Designing a nanobody against a Centruroides profilin-5-like protein

The surface this nanobody covers on its target, a profilin-5-like protein from Centruroides, is made of beta strands, a short loop and neighbouring helices. It mixes exposed hydrophobic side chains with polar and charged ones. Everything said here about structures and binding comes from computational prediction rather than measurement.

The target sequence is: MSWSQYVTRLTNIPVGQGKCIFAAFHNLSDGKCFAQEPSRSPNVSPEEIKCIKRGFNSPGILFTSGVTLKGLRFVYLTSIDNTILARKRNLGCVIIKCPKLHAVLIGIYSCNETVNNVFKQMAEIVESCNYPSI

The starting nanobody is: QVQLVESGGGSVQAGGSLRLSCAASGYLSSSYQVAWFRQAPGKGDERVAVINRRSGNTNYADSVKGRFTISQDNAKNTVYLQMNSLKPEDTALYYCASFMRISKRSIIANWGQGTQVTVSS

Folding the sequences together gives this model.
């Protein structure tokens, strides 16, 4: 399955089952997007990715700065393993580090989704990326 | 399943103190992280404090360091936020949340409804 197909799958999940309204893969080295859906939506910037990378190494930074995606500031909720959770009013985000790819998967969801359902869908994709079946 | 209920909010003069409680109805595993958040009028949410219930480790927003203390009483299934030296800027709806990763594909999150804190000049 291509990277584009993975992000398309996340946005096509039925409402209430972990649907993302935006999903993207970014390289952690240069912060560049290599797949996103919707394809015409503004990108998460390389500078925003740089801040996320720093936040994975030092989560305390996120207490002060929050998590900014596409110019929108989300309140930092918590970090659990390779996952950052954040929220902004009627939106949430899940950010999962993909160590084997040296990449991050970002999902933005609306308040009619639960973080658990969104995380479950995204974690399945990250597991496929880190531990591909032969 | 776990329900979180906040209490202890109210009105206080600047420089005063309040103690908020986040009580869990039902079992709350020591593997949960519990955090306090606040939502001020016309502003976005802010994470105020967090406790890892297993390790006892805590962390605080810079805006409250030295004034607020998060703690727990496992016998009462309750997490507290002691708020000292309160400022008008601390006026907000305070709510607690709990988070736990139970597997590679599952996070459990629970949210409280909140308790209002109003700090007058």
């Amino acid at each position: 399955m291509s990277w584009s197909q993975y992000v398309t799958r996340l946005t096509n999940i039925p409402v209430g089952q972990g649907k993302c309204i935006f999903a993207a893969f970014h390289n952690l080295s240069d912060g560049k997007c290599f797949a996103q859906e919707p394809s015409r939506s503004p990108n998460v910037s390389p500078e925003e990715i740089k801040c996320i990378k720093r936040g994975f190494n030092s989560p305390g930074i996120l207490f002060t700065s929050g998590v900014t995606l596409k110019g929108l500031r989300f309140v930092y909720l918590t970090s659990i393993d390779n996952t950052i959770l954040a929220r902004k009013r009627n939106l949430g985000c899940v950010i999962i580090k993909c160590p084997k790819l040296h990449a991050v998967l970002i999902g933005i969801y609306s308040c009619n989704e639960t973080v658990n359902n969104v995380f479950k869908q995204m974690a399945e994709i990250v597991e496929s990326c880190n531990y591909p079946s032969i | 399943q776990v329900q979180l209920v906040e209490s202890g909010g109210g009105s206080v003069q600047a420089g005063g103190s309040l103690r908020l409680s986040c009580a869990a109805s039902g079992y709350l595993s020591s593997s949960y992280q519990v955090a306090w958040f606040r939502q001020a009028p016309g502003k976005g949410d802010e994470r105020v404090a967090v406790i890892n219930r297993r390790s006892g480790n805590t962390n605080y927003a810079d805006s409250v360091k030295g004034r607020f203390t998060i703690s727990q009483d496992n016998a009462k299934n309750t997490v507290y936020l002691q708020m000292n030296s309160l400022k008008p800027e601390d006026t907000a709806l305070y709510y607690c949340a709990s988070f736990m990763r139970i597997s590679k594909r599952s996070i459990i999150a629970n949210w409280g409804q909140g308790t209002q804190v109003t700090v007058s000049s």

Residues are numbered sequentially along each chain, not by an antibody scheme. At the start, the nanobody's framework and its CDR2 loop lie against the target's Phe63 and the strand around Leu77. Its CDR3 loop reaches across the target's Ile80 and Asp81 to the helix running through Asn116, Phe119 and Glu127. Every change is made in the nanobody, and each mutant is compared with the parent sequence, meaning the best design so far.

Does changing arginine 105 to threonine, in CDR3, improve or worsen predicted binding?

Result: It improves it. Arg105 lies against the target's Ala123 and Glu124 and forms salt bridges with Glu124 and Glu127. Threonine gives up the charge pairing but still rests on Ala123 and Glu124. Exposed salt bridges often contribute little, and an uncharged, less flexible side chain may suit this helix surface better. The Thr105 mutant becomes the parent sequence.

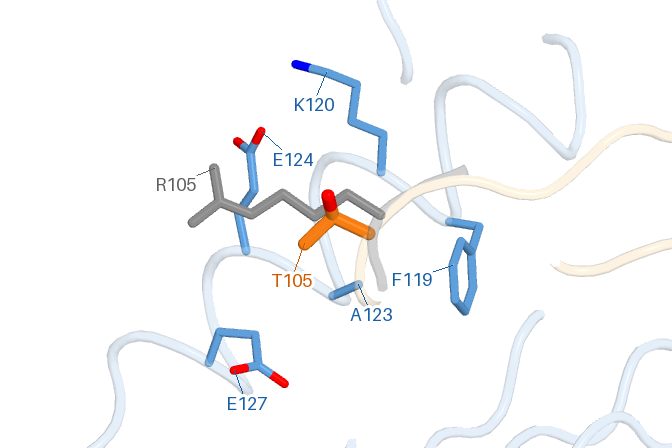
Arginine 105 to threonine near the target's Ala123, Glu124 and Glu127, with the old side chain gray, the new one orange and target residues blue. Dashes in these pictures mark polar contacts in a single prediction; only those that persist from model to model count as bonds in the text.

What is the expected outcome of changing glutamine 33 to tyrosine, in CDR1?

Result: Probably much weaker binding. In the parent, Gln33 hydrogen-bonds to the target's Thr78 and to the backbone of Ser79. With tyrosine, the nanobody cannot be placed reliably, so there are no new contacts to interpret. A rigid ring plausibly cannot stand in for a slim amide at this strand. Gln33 stays.

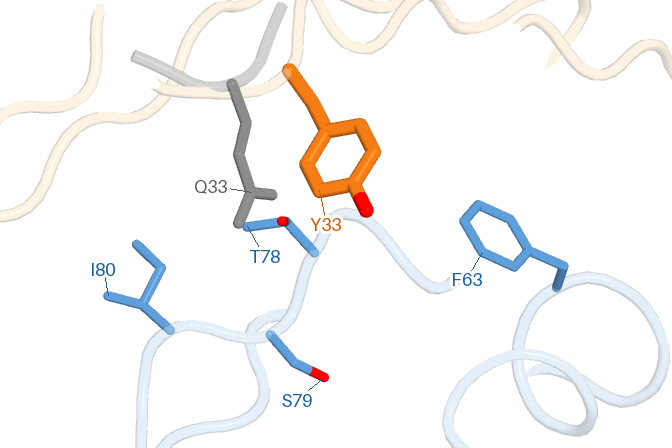
Glutamine 33 to tyrosine, with the target's Phe63, Thr78, Ser79 and Ile80.

Would one anticipate that changing alanine 109 to leucine, in CDR3, weakens binding relative to the parent sequence?

Result: Yes, weaker binding is predicted. The backbone of Ala109 hydrogen-bonds to the target's Asn116. Leucine trades that bond for a hydrophobic contact with the target's Val115, and the nanobody's Gln33 also loses its bond to the target's Ser79. The extra bulk may nudge the loop out of position, so alanine is kept.

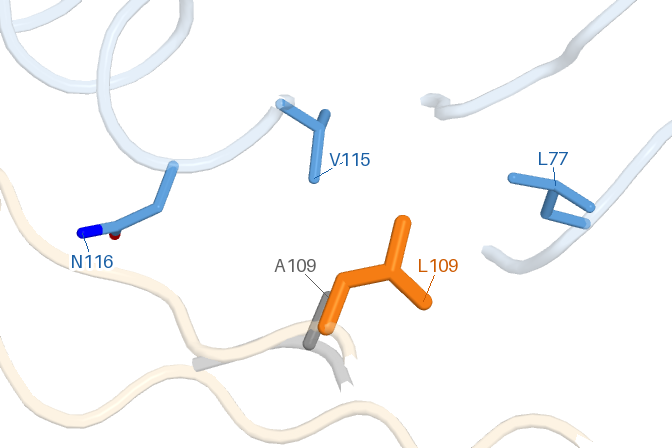
Alanine 109 to leucine beside the target's Leu77, Val115 and Asn116.

Suppose someone changes methionine 100 to phenylalanine, serine 106 to arginine and isoleucine 107 to glutamate, all in CDR3. Is that an upgrade?

Result: No, it is predicted to be a downgrade. Phe100, like methionine, only grazes the target's Ile80, while Arg106 gains a salt bridge with the target's Glu127. Ile107 had nestled against the target's Leu85, Val115 and Phe119, with a backbone hydrogen bond to Asn116, but glutamate merely brushes Asn116.

The whole nanobody shifts. Its Ile102 and Ile108 pick up contacts, while its Gln33, Phe37 and Arg101 lose some. Placing a charge at a hydrophobic patch is a likely cause, although the changes cannot be separated. None is kept.

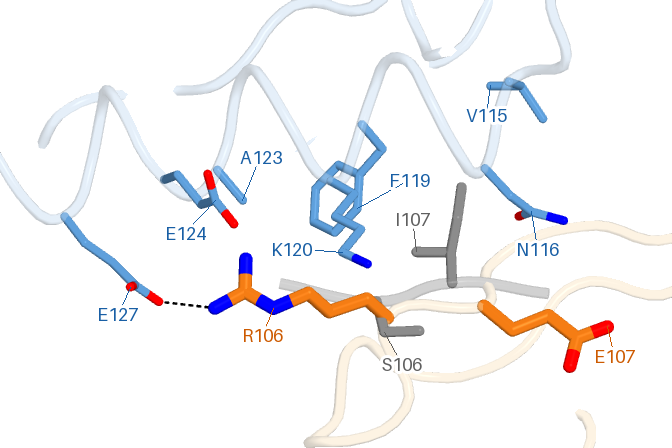
Isoleucine 107 to glutamate and serine 106 to arginine, with the target's Val115, Asn116, Phe119 and Glu127.

Is a CDR3 mutant combining lysine 104 to tyrosine, threonine 105 to lysine and serine 106 to methionine predicted to improve on the parent sequence?

Result: No, it is a large step backward. Tyr104 lies against the target's Glu127 as lysine did, and Met106 skims its Phe119 as serine did. Lys105 gains a salt bridge with the target's Glu124 but leaves Ala123. These modest differences do not explain so large a drop, though a salt bridge again comes without an overall gain. The parent stands.

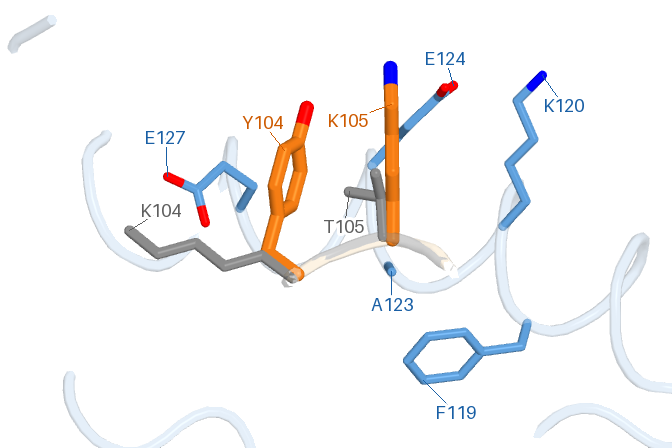
Threonine 105 to lysine and lysine 104 to tyrosine, near the target's Ala123, Glu124 and Glu127.

Should we expect lysine 104 to tyrosine, threonine 105 to tyrosine and serine 106 to arginine, made together, to leave binding intact or change it?

Result: They change predicted binding, much for the worse. Tyr104 adds a hydrogen bond to the target's Glu127, Tyr105 keeps the contacts with its Ala123 and Glu124, and Arg106 stays at the fringe of its Phe119. The nanobody's Arg101 also gains contact with Phe119. The contacts therefore do not account for the loss. This mutant and the previous one share Tyr104 and both enlarge positions 105 and 106, so strain in the loop is possible. It too is set aside.

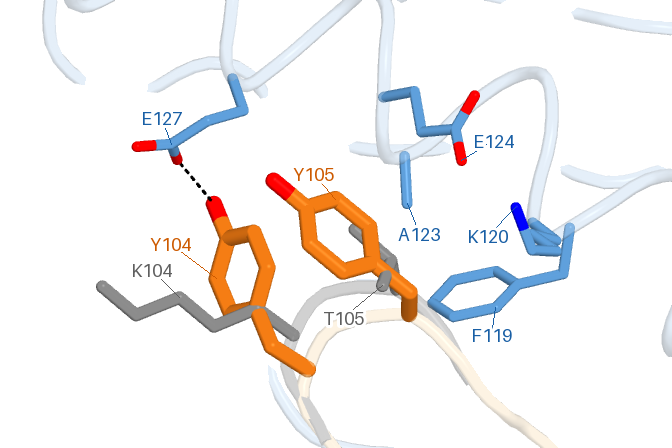
Threonine 105 to tyrosine and lysine 104 to tyrosine, beside the target's Ala123, Glu124 and Glu127.

Does changing threonine 105 to aspartate improve or worsen predicted binding?

Result: It worsens it greatly. Where threonine sits against the target's Ala123 and Glu124, aspartate makes only glancing contact with Phe119, Lys120 and Ala123. The nanobody's Gln33 also loses its bond to the target's Ser79. Repulsion from the target's Glu124 and Glu127 is a reasonable explanation, and threonine remains.

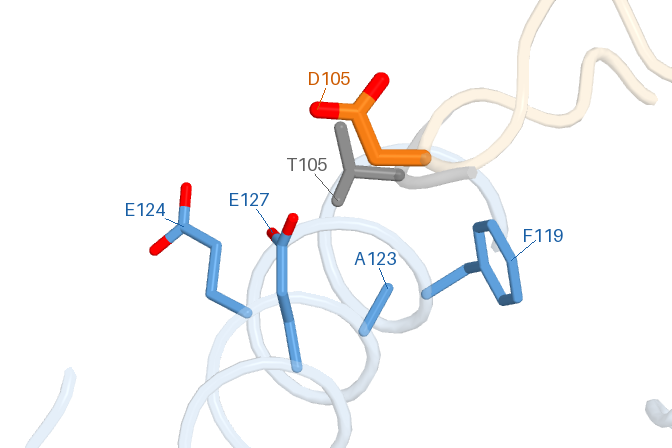
Threonine 105 to aspartate, with the target's Phe119, Ala123, Glu124 and Glu127.

What is the expected outcome of changing lysine 104 to valine?

Result: Probably unchanged binding. Valine leans on the target's Glu127 just as lysine does, which suggests that the positive charge is dispensable. The backbone hydrogen bond from the nanobody's Ile107 to the target's Asn116 disappears without evident cost. With nothing gained, the parent keeps Lys104.

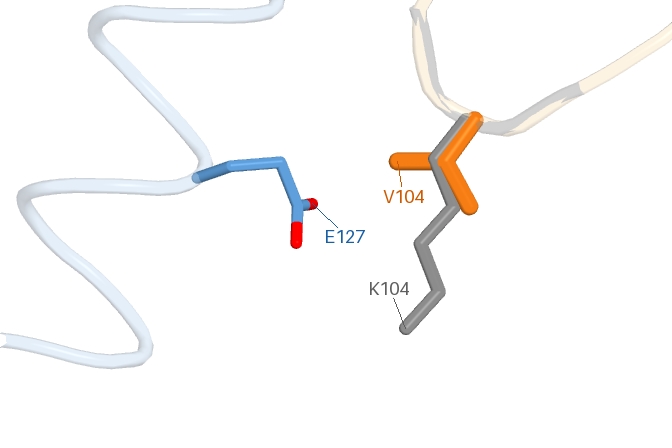
Lysine 104 to valine next to the target's Glu127.

Would one anticipate weaker binding from changing lysine 104 to asparagine?

Result: Yes, the prediction is for weaker binding. Asparagine replaces the firm contact with the target's Glu127 with faint ones to Phe119, Ala123 and Glu127, and the bond from the nanobody's Gln33 to the target's Ser79 is lost. Lysine and valine both offer an aliphatic surface that this short, polar side chain may be unable to supply. The change is dropped.

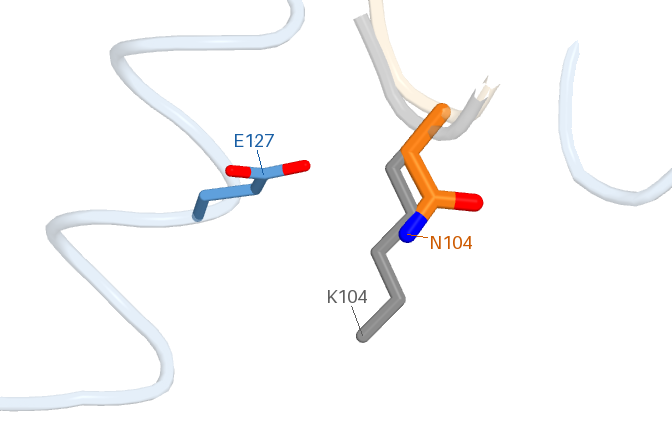
Lysine 104 to asparagine next to the target's Glu127.

Suppose someone changes valine 50 to leucine, in CDR2. Is that an upgrade?

Result: Yes, a predicted upgrade. Valine only just reaches the target's Phe63, whereas leucine extends toward Leu77 and Thr78 as well. All these contacts are light, but the longer side chain may fill spare room over this largely hydrophobic surface. The parent sequence now carries Leu50 and Thr105.

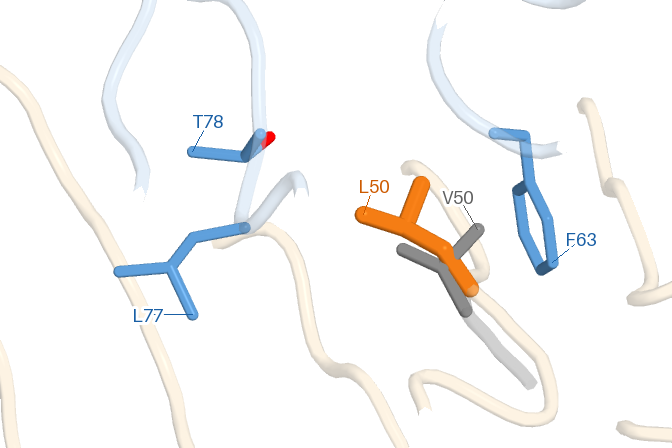
Valine 50 to leucine, with the target's Phe63, Leu77 and Thr78.

Is a mutant with glutamine 33 to phenylalanine, arginine 53 to isoleucine and isoleucine 107 to leucine predicted to be an improvement?

Result: No, it is a large step backward. Phe33 cannot make glutamine's hydrogen bonds and only brushes the target's Thr78 and Ser79. Position 53, in CDR2, has no consistent target contact with either side chain. Leu107 keeps the target's Leu85 and Phe119 but loses Ile80 and the backbone bond to Asn116. The framework's Tyr95 also loses its hydrogen bond to the target's Arg87. The earlier tyrosine result makes position 33 a suspect, though this mutant does not isolate it. The parent is unchanged.

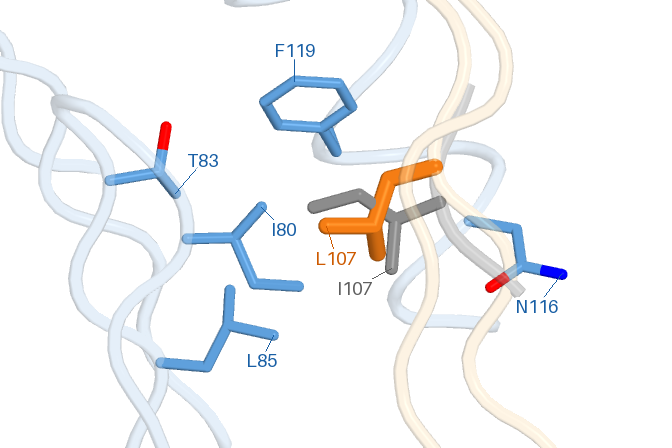
Isoleucine 107 to leucine among the target's Ile80, Leu85, Asn116 and Phe119.

Should we expect threonine 105 to leucine to leave binding intact or change it?

Result: It leaves predicted binding about intact. Leucine covers the target's Ala123 and Glu124 as threonine does, and the nanobody's Ile107 gains a contact with the target's Thr83. Threonine's hydroxyl thus appears unnecessary, and a moderately sized, uncharged side chain seems to be enough. Thr105 is retained.

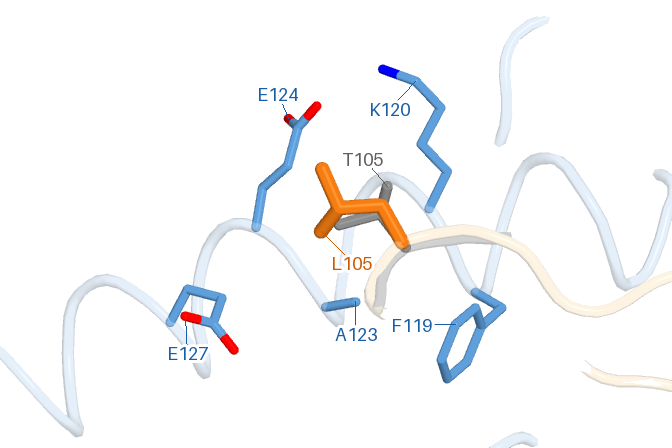
Threonine 105 to leucine against the target's Ala123 and Glu124.

Does combining methionine 100 to leucine, arginine 101 to asparagine and isoleucine 107 to leucine improve or worsen predicted binding?

Result: It worsens it. Position 100 remains at the margin of the target's Ile80. Arg101 touches the target's Ile80 and forms a salt bridge with its Asp81, but asparagine keeps only the Ile80 contact. Leu107 again loses the target's Ile80 and the backbone bond to Asn116. Either set of losses could be responsible, and no change is adopted.

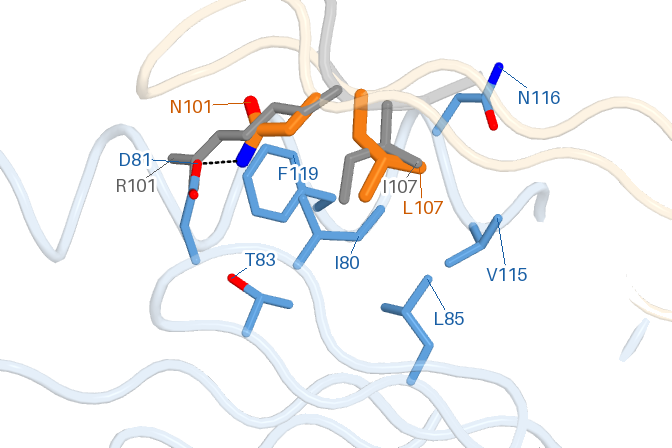
Isoleucine 107 to leucine and arginine 101 to asparagine, with the target's Ile80, Asp81, Leu85, Asn116 and Phe119.

What is the expected outcome of changing methionine 100 to serine alone?

Result: Probably unchanged binding. Both residues make only slight contact with the target's Ile80, so methionine's long side chain apparently contributes little. The parent sequence stays as it is.

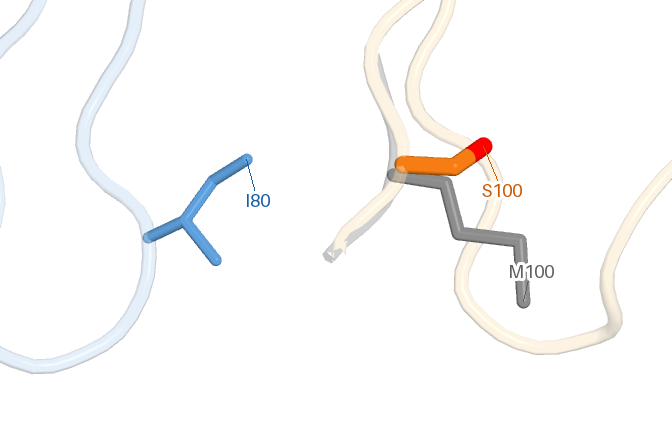
Methionine 100 to serine near the target's Ile80.

Would one anticipate weaker binding from methionine 100 to serine together with arginine 101 to lysine and isoleucine 102 to proline?

Result: No, better binding is predicted. Ser100 still grazes the target's Ile80. Lys101 preserves arginine's contacts with the target's Ile80 and Asp81, including the salt bridge, and also reaches its Phe119. Neither isoleucine nor proline at 102 engages the target consistently, but proline could stiffen the loop. Since Ser100 alone is neutral, the gain may come from Lys101, Pro102 or the combination. All three changes enter the parent sequence.

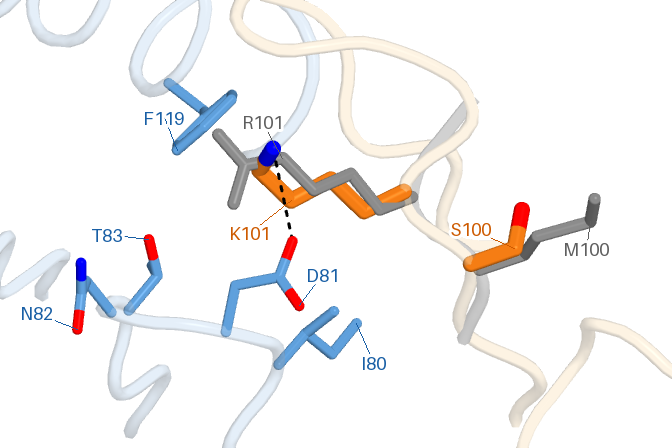
Arginine 101 to lysine and methionine 100 to serine, with the target's Ile80, Asp81 and Phe119.

Suppose someone now changes serine 100 to tryptophan. Is that an upgrade?

Result: No, the prediction is more of a wash. Even this large ring only skims the target's Ile80, suggesting that the side chain points mostly away from the interface. Ser100 stays.

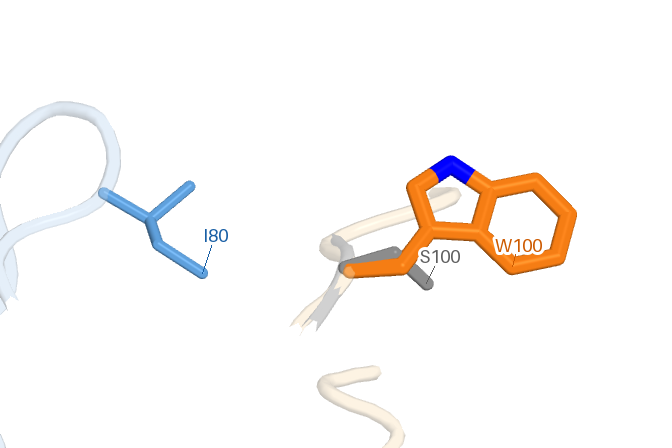
Serine 100 to tryptophan near the target's Ile80.

Is changing lysine 101 to isoleucine predicted to improve on the parent sequence?

Result: No, it is a large step backward. Isoleucine still meets the target's Ile80 but loses Phe119 and Asp81, along with the salt bridge. This single change supports the inference that position 101 needs both reach and positive charge, which arginine and lysine offer and asparagine and isoleucine lack. Lys101 is kept.

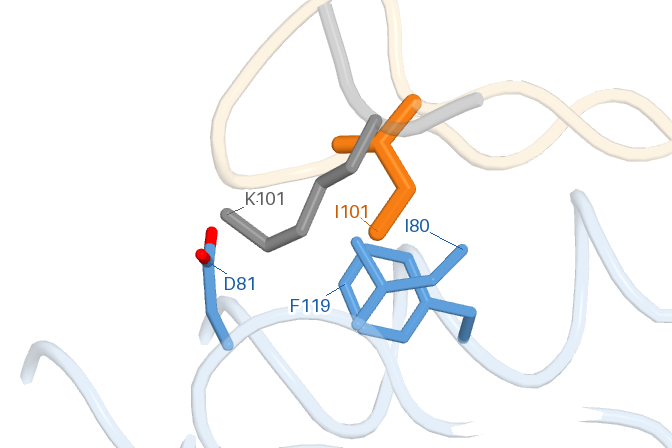
Lysine 101 to isoleucine, with the target's Ile80, Asp81 and Phe119.

The best design overall carries Leu50, Ser100, Lys101, Pro102 and Thr105. It is predicted to bind far better than the starting nanobody, and its interface is modelled with confidence.

Its sequence is: QVQLVESGGGSVQAGGSLRLSCAASGYLSSSYQVAWFRQAPGKGDERVALINRRSGNTNYADSVKGRFTISQDNAKNTVYLQMNSLKPEDTALYYCASFSKPSKTSIIANWGQGTQVTVSS

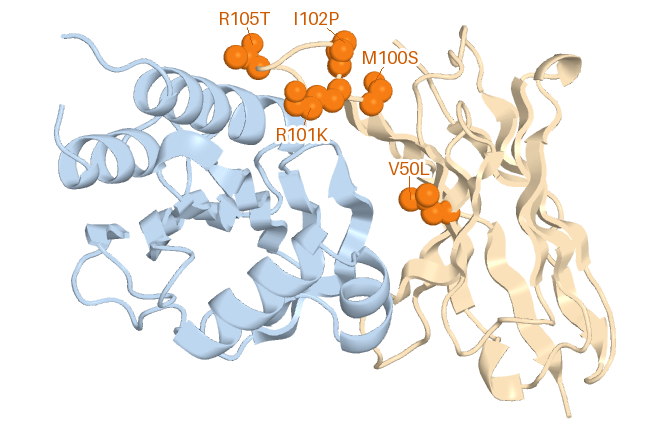
The final complex, with the target pale blue, the nanobody pale orange and the side chains that differ from the start as orange spheres.

Along the target's strands, the predictions favor hydrophobic cover with well-placed hydrogen bonds. The nanobody's Phe37, Phe99 and Trp111 gather around the target's Leu77, and its Arg47 and Asn59 lie against the target's Phe63, with Arg47 also bonding to the Leu77 backbone. These positions are never varied, so their importance is inferred from structure alone. Nearby, leucine is favored over valine at nanobody position 50, and glutamine at 33 supplies hydrogen bonds to the target's Thr78 and Ser79.

In CDR3, the predictions favor a long, positive side chain at 101 for the target's Asp81, isoleucine at 107 against its Leu85 and Phe119, and a small residue at 109 whose backbone can meet its Asn116. Facing the target's Ala123 and Glu124, position 105 does best with threonine or leucine. Position 104 accepts lysine or valine, and position 100 tolerates very different sizes.

The predictions discourage aromatic rings at 33, asparagine at 104, aspartate at 105 and loss of the charge at 101. Less certainly, since the evidence comes from combined changes, they also discourage replacing Ile107 or crowding positions 104 to 106 with large side chains. Charge pairing appears valuable at the target's Asp81, but no mutant that adds a salt bridge to its Glu124 or Glu127 is predicted to bind better.